# Mutating a minibinder against a Roadblock/LAMTOR2 domain

The surface this binder covers has two main parts: an exposed β-strand edge, flanked by loops, and a neighbouring helix with a largely hydrophobic face. It belongs to a Roadblock/LAMTOR2 domain-containing protein from a Verrucomicrobiota bacterium. All structures and outcomes here are computed predictions, not laboratory measurements.

Target sequence: MKLRETGFPSDLDRLAAEPGVLWVAFVAPTGTVYRPERGGEQIPRPLYRTLLDLWEAYAVVNRTPRMLHLRFENDELLILLNGALFLVLKLRSGTNLSRITPRAAAALLRQKL

Starting minibinder, 67 residues: MKKKLRIVRVHAILYLEDGSKDEMYVELTPDSIDVEELEVTDEMIDFFLKVVLAIVKAYYEVLEEFQ

Computed backbone of the complex, before any changes:
Amino acid sequence: MKLRETGFPSDLDRLAAEPGVLWVAFVAPTGTVYRPERGGEQIPRPLYRTLLDLWEAYAVVNRTPRMLHLRFENDELLILLNGALFLVLKLRSGTNLSRITPRAAAALLRQKL
Amino acid sequence: MKKKLRIVRVHAILYLEDGSKDEMYVELTPDSIDVEELEVTDEMIDFFLKVVLAIVKAYYEVLEEFQ
Repeated sequence: MKLRETGFPSDLDRLAAEPGVLWVAFVAPTGTVYRPERGGEQIPRPLYRTLLDLWEAYAVVNRTPRMLHLRFENDELLILLNGALFLVLKLRSGTNLSRITPRAAAALLRQKL
Repeated sequence: MKKKLRIVRVHAILYLEDGSKDEMYVELTPDSIDVEELEVTDEMIDFFLKVVLAIVKAYYEVLEEFQ
């Protein structure tokens, strides 16, 4: 009975419930999972390729991207990278990254288990 | 949609595994793209900017209003 784990969707549900998080998306070669489920805010396939290109370009110079943080006037985007897997969080401006970042990183790393 | 209604400013920070970071500010206006590189190596500037612009276009559709 203890072999049943909460899957990656459960991690996304927890992240989406954090204060300041508007939505979370797990992005993989096979597709994208959003929380909360929002059919109109899908990550386009070309963006996935673009993030892989970034990872690969930095690898050429022996540097490994881990997190990309974009601040816009009224909101922020936080993207964690682990090879071909990405975790994207849309945040309200001023959201507490110190609380969210370790939890997001752990959730992404558990996907490798 | 090609309407140019607003200036888009984005502050982009890329954190690397070794604790360093690359950082730039990008301002998109109806007529131009202005970039201020803070701590980005010359050879990575074009790659980093390309990624930032692609993400802005994909998630916020603001670039369609500025093109």

The binder's first strand pairs with the target's edge through backbone hydrogen bonds, along target residues T64 to R71. The binder's helix runs across the target helix and on toward target F72. Below, target residues are always labelled as such, and all others are the binder's. Each variant is made from, and compared with, the current lead, which is initially the starting design.

## The paired strand and the helix beside it

Variant 1 combines A12→Y, S20→Y and Y59→I. On the first strand, A12 only grazes target H69 and L70. On the second, S20 hydrogen-bonds to target R63, while helix residue Y59 rests on target I43 and L77. The set is predicted to be strongly deleterious. Y12 reaches target L68 and L70, Y20 loses the hydrogen bond, and I59 meets target W23. The binder shifts and D22 loses its salt bridge to target R63, perhaps because the new rings are hard to accommodate.

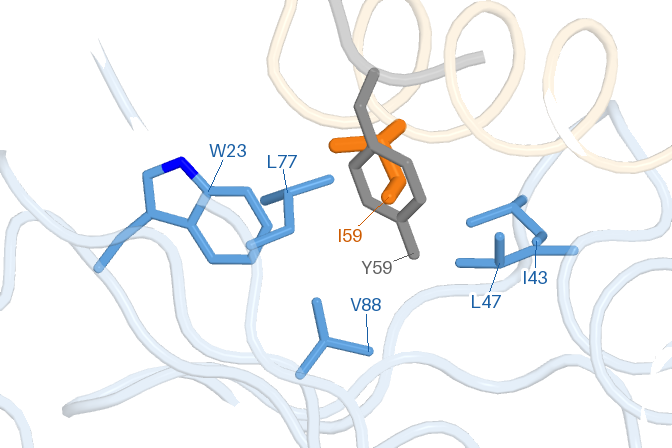
Y59→I near target W23, I43 and L77, with the old side chain gray, the new one orange and target residues blue. Only one of the repeated predictions is pictured each time, with dashes for its possible hydrogen bonds; the text counts only contacts that most of the models share.

Variant 2 carries I13→N, A58→L and Y60→E. The I13 backbone pairs with target H69, A58 sits against target P44 and L47, and Y60 touches target F72. These mutations are predicted to be deleterious. N13 keeps the pairing, E60 has no stable partner, and L58 lands on target T50 and L51 in a shifted pose. Leucine may be too large for the alanine's place.

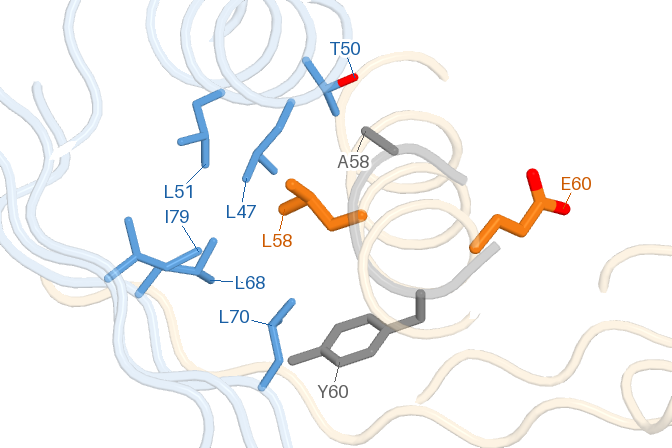
A58→L and Y60→E near target L47, T50 and L51, with the old binder overlaid on the new pose.

Variant 3 makes V10→K, L16→Y and F47→L. On the strand, V10 covers target L70 and F72, and L16 lies among target Y58, R63 and P65. On the helix, F47 touches target A57. The predicted effect is strongly deleterious. K10 loses target L70, Y16 adds target T64, and the binder's L47 adds target Y58, from which D22 separates. A charge in a hydrophobic patch and crowding near target Y58 are both plausible costs.

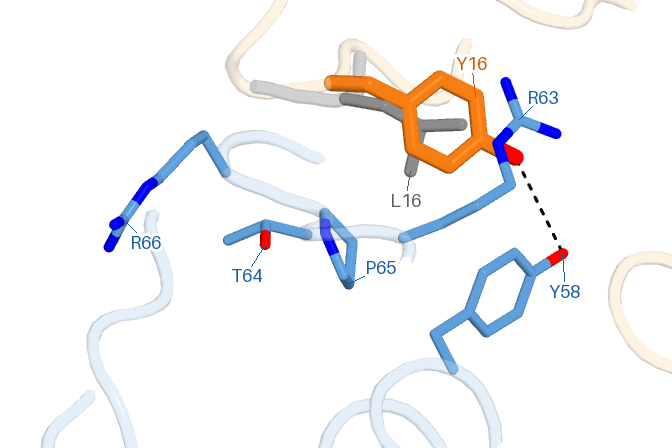
L16→Y among target Y58, R63, T64 and P65.

Variant 4 brings together A12→Y, I13→L and Y60→I. A12 and I13 lie along the pairing near target H69, and Y60 leans on target F72. This combination is predicted to be deleterious. Y12 gains target L68 and L70, and L13 lies against target H69 and R71, but I60 and M44 lose their contacts and F48 leaves target L68. Extra bulk on the strand may compete with the binder's own helix for the same surface.

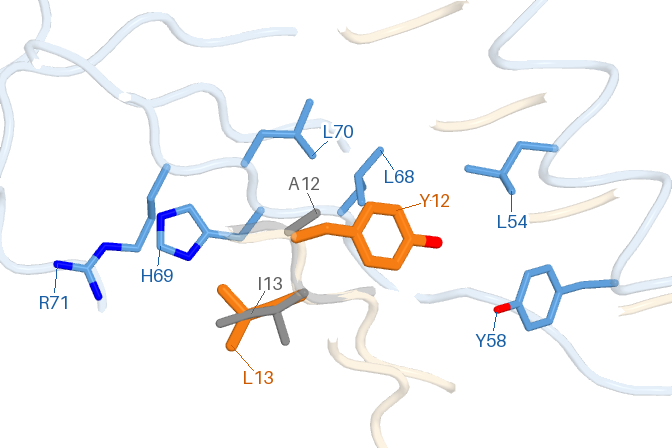
I13→L and A12→Y beside target L68, H69, L70 and R71.

## The central hydrophobic face

Variant 5 introduces R6→L, V51→I and I55→R. Loop residue R6 has no lasting target contact. In the helix, V51 meets target T50 and L54, and I55 meets target L47 and L70. The result is predicted to be neutral. None of the new side chains holds a contact, but the binder repositions, with V40 on target F72, I45 on target L77 and D46 hydrogen-bonded to target T50. These gains may offset the losses. The mutations are not carried forward.

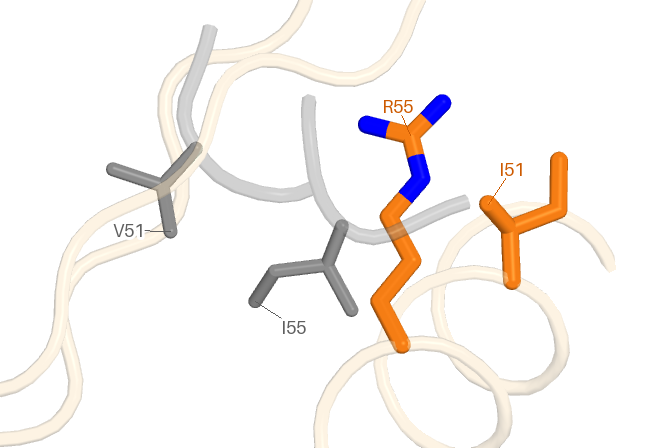
I55→R and V51→I, with the old binder overlaid on the new pose and no target residue near enough to draw.

Variant 6 tests H11→F, L16→M and F48→Q. H11 pairs with the backbone of target R71, L16 sits by target Y58, R63 and P65, and F48 covers target L68. Together they are predicted to be deleterious. F11 adds packing against target R71, and M16 keeps leucine's partners. Q48 hydrogen-bonds to target Y58, while M44 leaves target A57 and Y58. The new polar bond probably does not repay the lost hydrophobic packing.

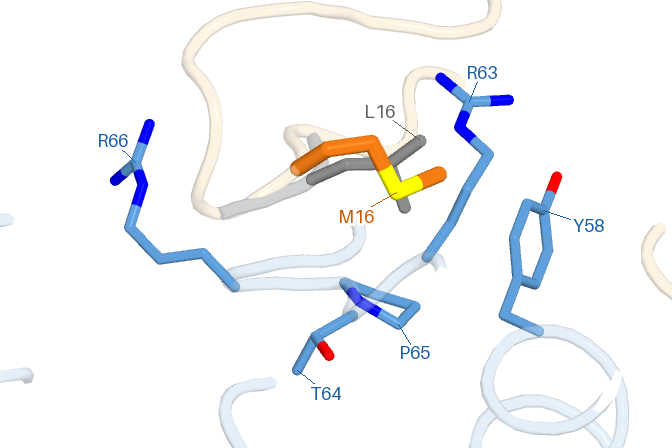
L16→M next to target Y58, R63 and P65.

Variant 7 consists of L14→A, F47→W and V51→T. Strand residue L14 nestles among target L54, Y58, P65 and L68, while F47 touches target A57 and V51 touches target T50 and L54. The changes are predicted to be deleterious. A14 retains only target Y58, W47 and T51 disengage, and the pose moves. Shortening the leucine likely leaves a gap between the target's strand and helix, though the other mutations may contribute.

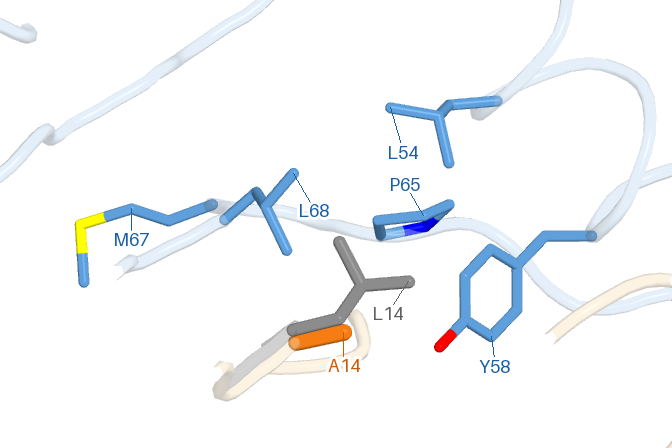
L14→A surrounded by target L54, Y58, P65 and L68.

## Along the target's edge strand

Variant 8 has I13→M, E17→D and V52→R. I13 and E17 make backbone hydrogen bonds to target H69 and T64 respectively, and helix residue V52 just reaches target L70. It is predicted to be strongly deleterious. M13 and D17 preserve those bonds, but R52 finds no partner, and the binder shifts, taking M44 off the target helix. A long, charged side chain may fit poorly in the valine's space.

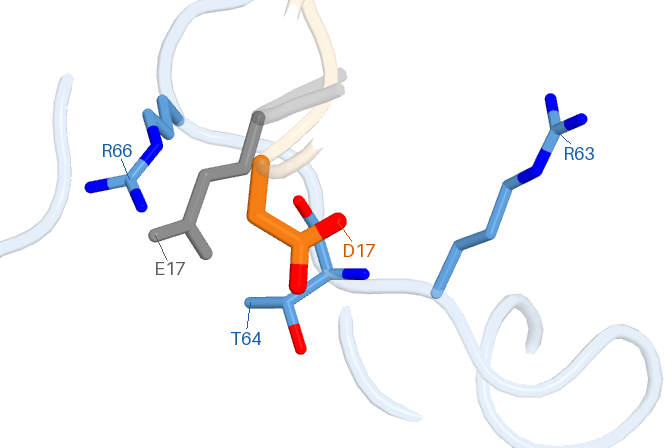
E17→D near target R63, T64 and R66.

Variant 9 applies H11→L, A12→F and V52→P. H11 pairs with target R71, and both A12 and V52 brush target L70. Here the prediction is strongly deleterious. L11 keeps the pairing and F12 covers target L68 and L70, but F48, V51 and Y60 each lose a contact. Proline lacks the backbone NH that a helix uses for hydrogen bonding, so P52 may distort the helix while F12 crowds it.

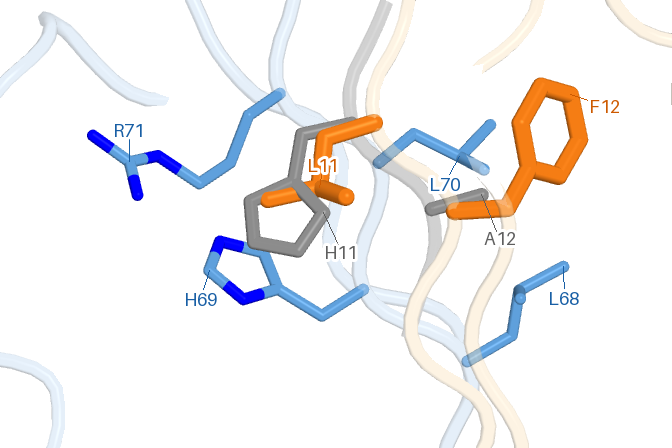
H11→L and A12→F along target L68 to R71.

## The ends of the binder's helix

Variant 10 combines F47→I, V56→S and L63→F. F47 touches target A57, V56 touches target F72, and L63 has no regular partner. The set is predicted to be beneficial and becomes the current lead, with all three mutations carried forward. I47 now lies against target D53, L54 and A57, whereas S56 and F63 only skim target F72 and K90 respectively. Y59 gains target D75, although Y60 leaves target F72 and S20 loses its hydrogen bond. The compact isoleucine may fit the target helix better, but its effect is not isolated.

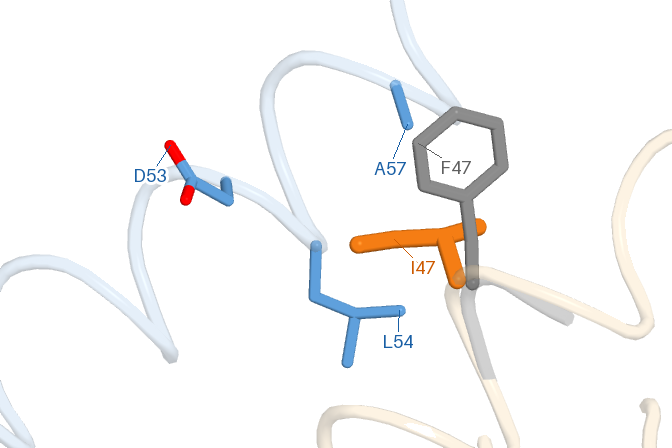
F47→I against target D53, L54 and A57.

Variant 11 adds E43→T, M44→Q and E65→R to this lead. E43 grazes target V61, M44 covers target A57, Y58 and V61, and E65 makes no sustained contact. The mutations are predicted to be neutral and are not kept. T43 and R65 are unengaged, while Q44 stays on target Y58 and V61 and hydrogen-bonds to the backbone of target A57. Glutamine, similar in length to methionine, seems an adequate substitute here.

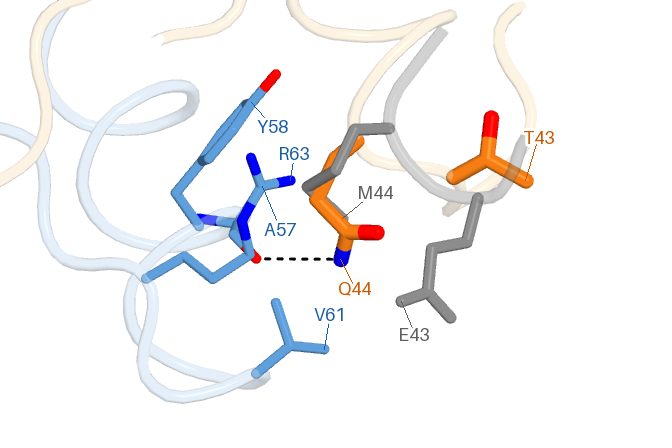
M44→Q and E43→T near target A57, Y58 and V61.

## Strand side chains and their helical neighbours

Variant 12 makes A12→K, L16→Q and A54→S. In the current lead, A12 rests on target L70, L16 meets target Y58, R63 and P65, and A54 lightly touches target T50. The outcome is predicted to be strongly deleterious. No reliable bound arrangement emerges, so there are no new contacts to interpret. Placing charged or polar groups against nonpolar surface is a likely cause.

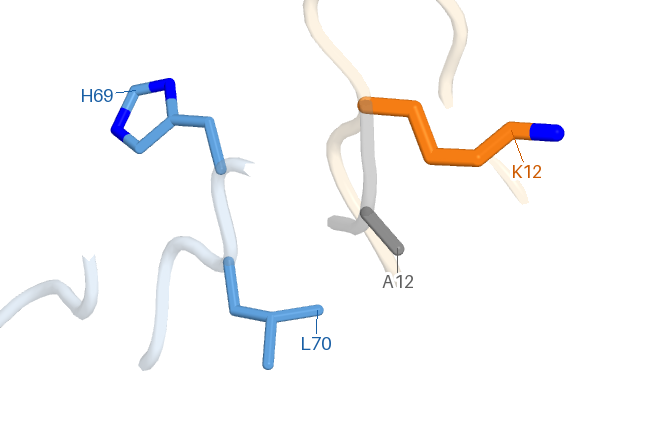
A12→K near target H69 and L70, with the variant overlaid on the current lead's pose.

Variant 13 carries L16→F, S56→D and E65→D. L16 occupies its site by target Y58 and P65, S56 skims target F72, and E65 has no partner. These are predicted to be deleterious. F16 adds target T64, and neither aspartate engages the target. The contacts do not readily explain the result.

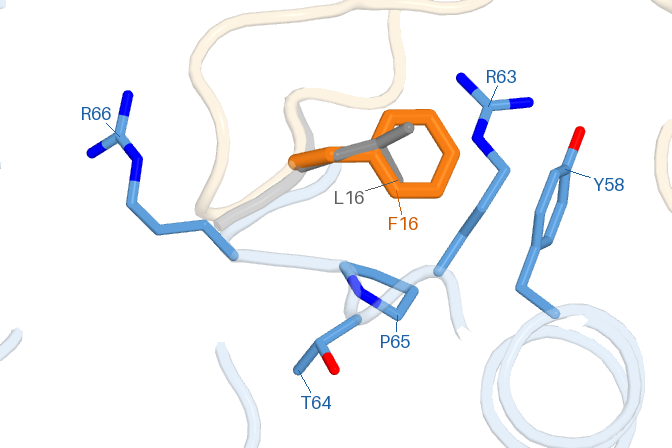
L16→F among target Y58, R63, T64 and P65.

Variant 14 introduces A12→M, A54→P and Y59→H. A12 touches target L70 and A54 brushes target T50. Y59 lies against target F72, D75, L77 and K90, hydrogen-bonding to the aspartate. The trio is predicted to be strongly deleterious. M12 adds target L68, P54 loses contact, and H59 keeps the hydrogen bond but gives up target L77 and K90. A mid-helix proline is a likely liability, possibly compounded by the other changes.

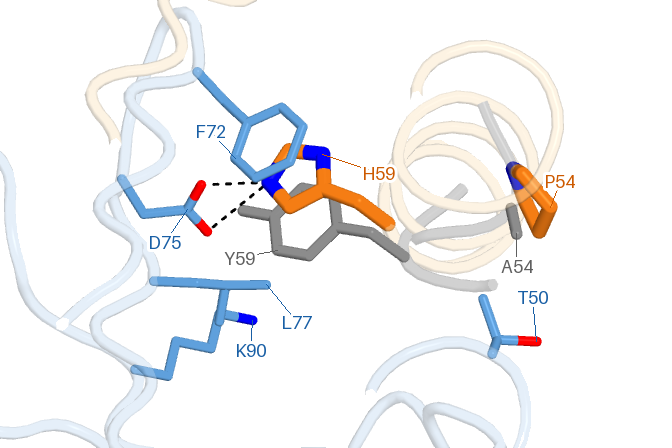
Y59→H and A54→P with target T50, F72, D75, L77 and K90.

Variant 15 alters the strand with R9→A, L14→P and L16→V. R9 makes glancing contact with target R71, F72 and E73, while L14 and L16 both press on target Y58 and P65. The predicted result is strongly deleterious, and the binder cannot be placed with confidence. Proline probably disrupts the strand's geometry as well as removing a well-packed leucine.

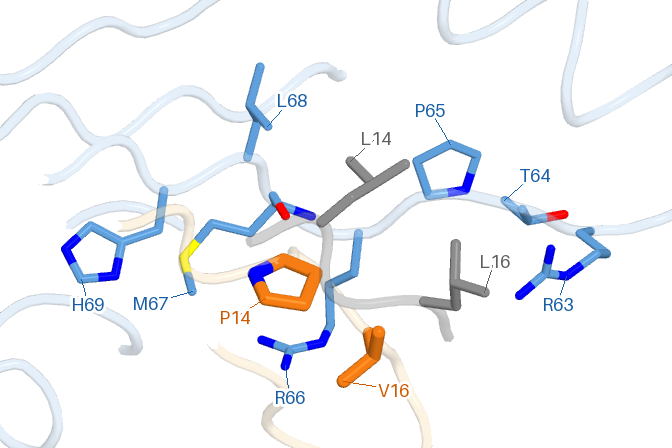
L14→P and L16→V along target R63 to H69, with the variant overlaid on the current lead's pose.

## The binder's connecting loop and helix face

Variant 16 tests A12→L, V40→E and V51→L. A12 contacts target L70, loop residue V40 grazes target Y58, and V51 sits on target T50 and L54. This set is predicted to be deleterious. L12 gains no new partner and E40 has none. The binder's L51 trades target L54 for target L51 and L68, and M44 leaves target V61. The larger side chains may disturb an already close fit.

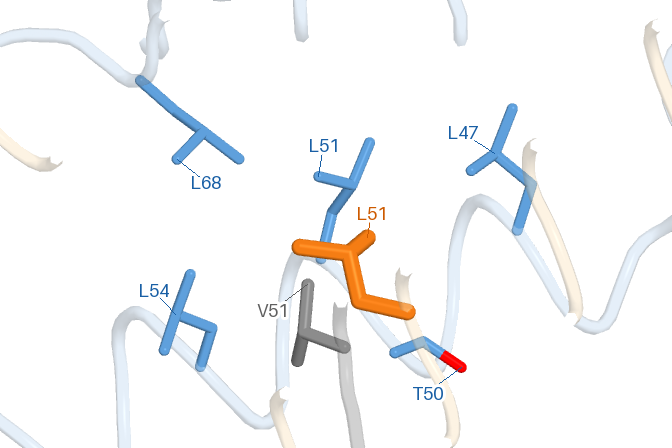
V51→L among target T50, L51, L54 and L68.

Variant 17 combines T41→D, I55→L and Y59→N. Loop residue T41 just reaches target R63, and I55 covers target L47, L51 and L70. Y59 contacts target F72, D75, L77 and K90. The mutations are predicted to be beneficial, and all are kept. D41 forms a salt bridge with target R63, and L55 lies on target L47, L70 and L77. N59 hydrogen-bonds to both target D75 and K90 while still touching target F72 and L77. An amide can both donate and accept hydrogen bonds, which likely suits this acid and base pair, though no single mutation can be credited.

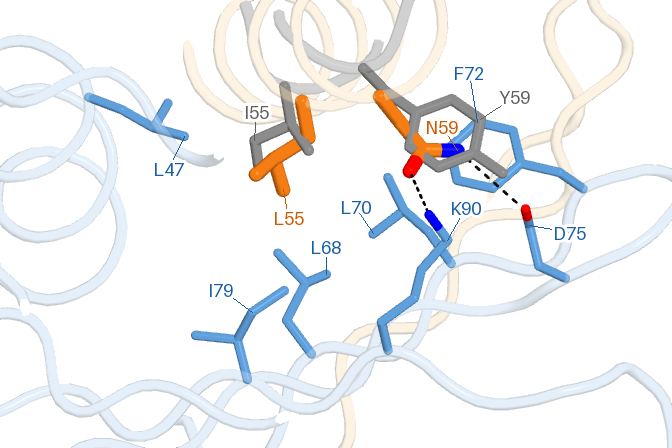
I55→L and Y59→N near target L47, L70, F72, D75 and K90.

## What this surface wants from a binder

Variant 17 is the best design overall, with a confidently modelled interface. It is predicted to improve on the start through T41→D, F47→I, I55→L, V56→S, Y59→N and L63→F taken together.

Final sequence: MKKKLRIVRVHAILYLEDGSKDEMYVELTPDSIDVEELEVDDEMIDIFLKVVLALSKANYEVFEEFQ

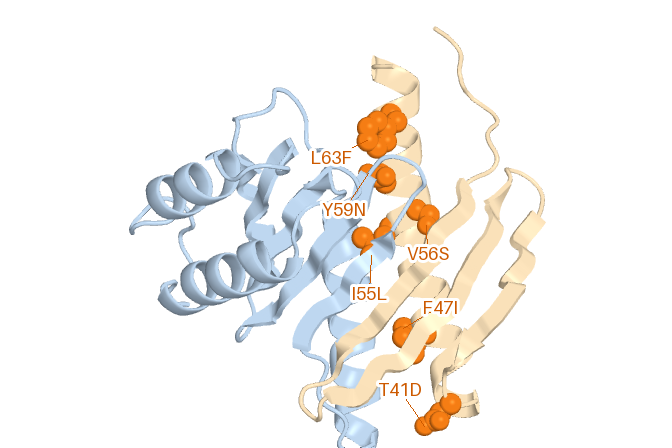
The whole final complex, with the target pale blue, the binder pale orange and side chains that differ from the start as orange spheres.

The predictions favor an intact binder strand, with backbone hydrogen bonds from positions 11, 13, 15 and 17 to the target's edge. The alternating side chains are best nonpolar and of fitting size: valine at 10 and alanine at 12 by target L70, and leucines at 14 and 16 by target Y58 and P65.

On the helix, they favor a hydrophobic face of M44, I47, F48, V51, L55 and a small A58, although glutamine appears tolerated at 44. Polar residues suit the margins where they have partners, as with aspartate at 41 for target R63 and asparagine at 59 for target D75 and K90.

The predictions argue against proline within the strand or helix, larger residues at 12, and replacement of L14 or L16. Every variant with such a change fares worse, though always alongside other mutations. Added contacts alone are a poor guide, since bulkier side chains often gain partners while the design as a whole declines.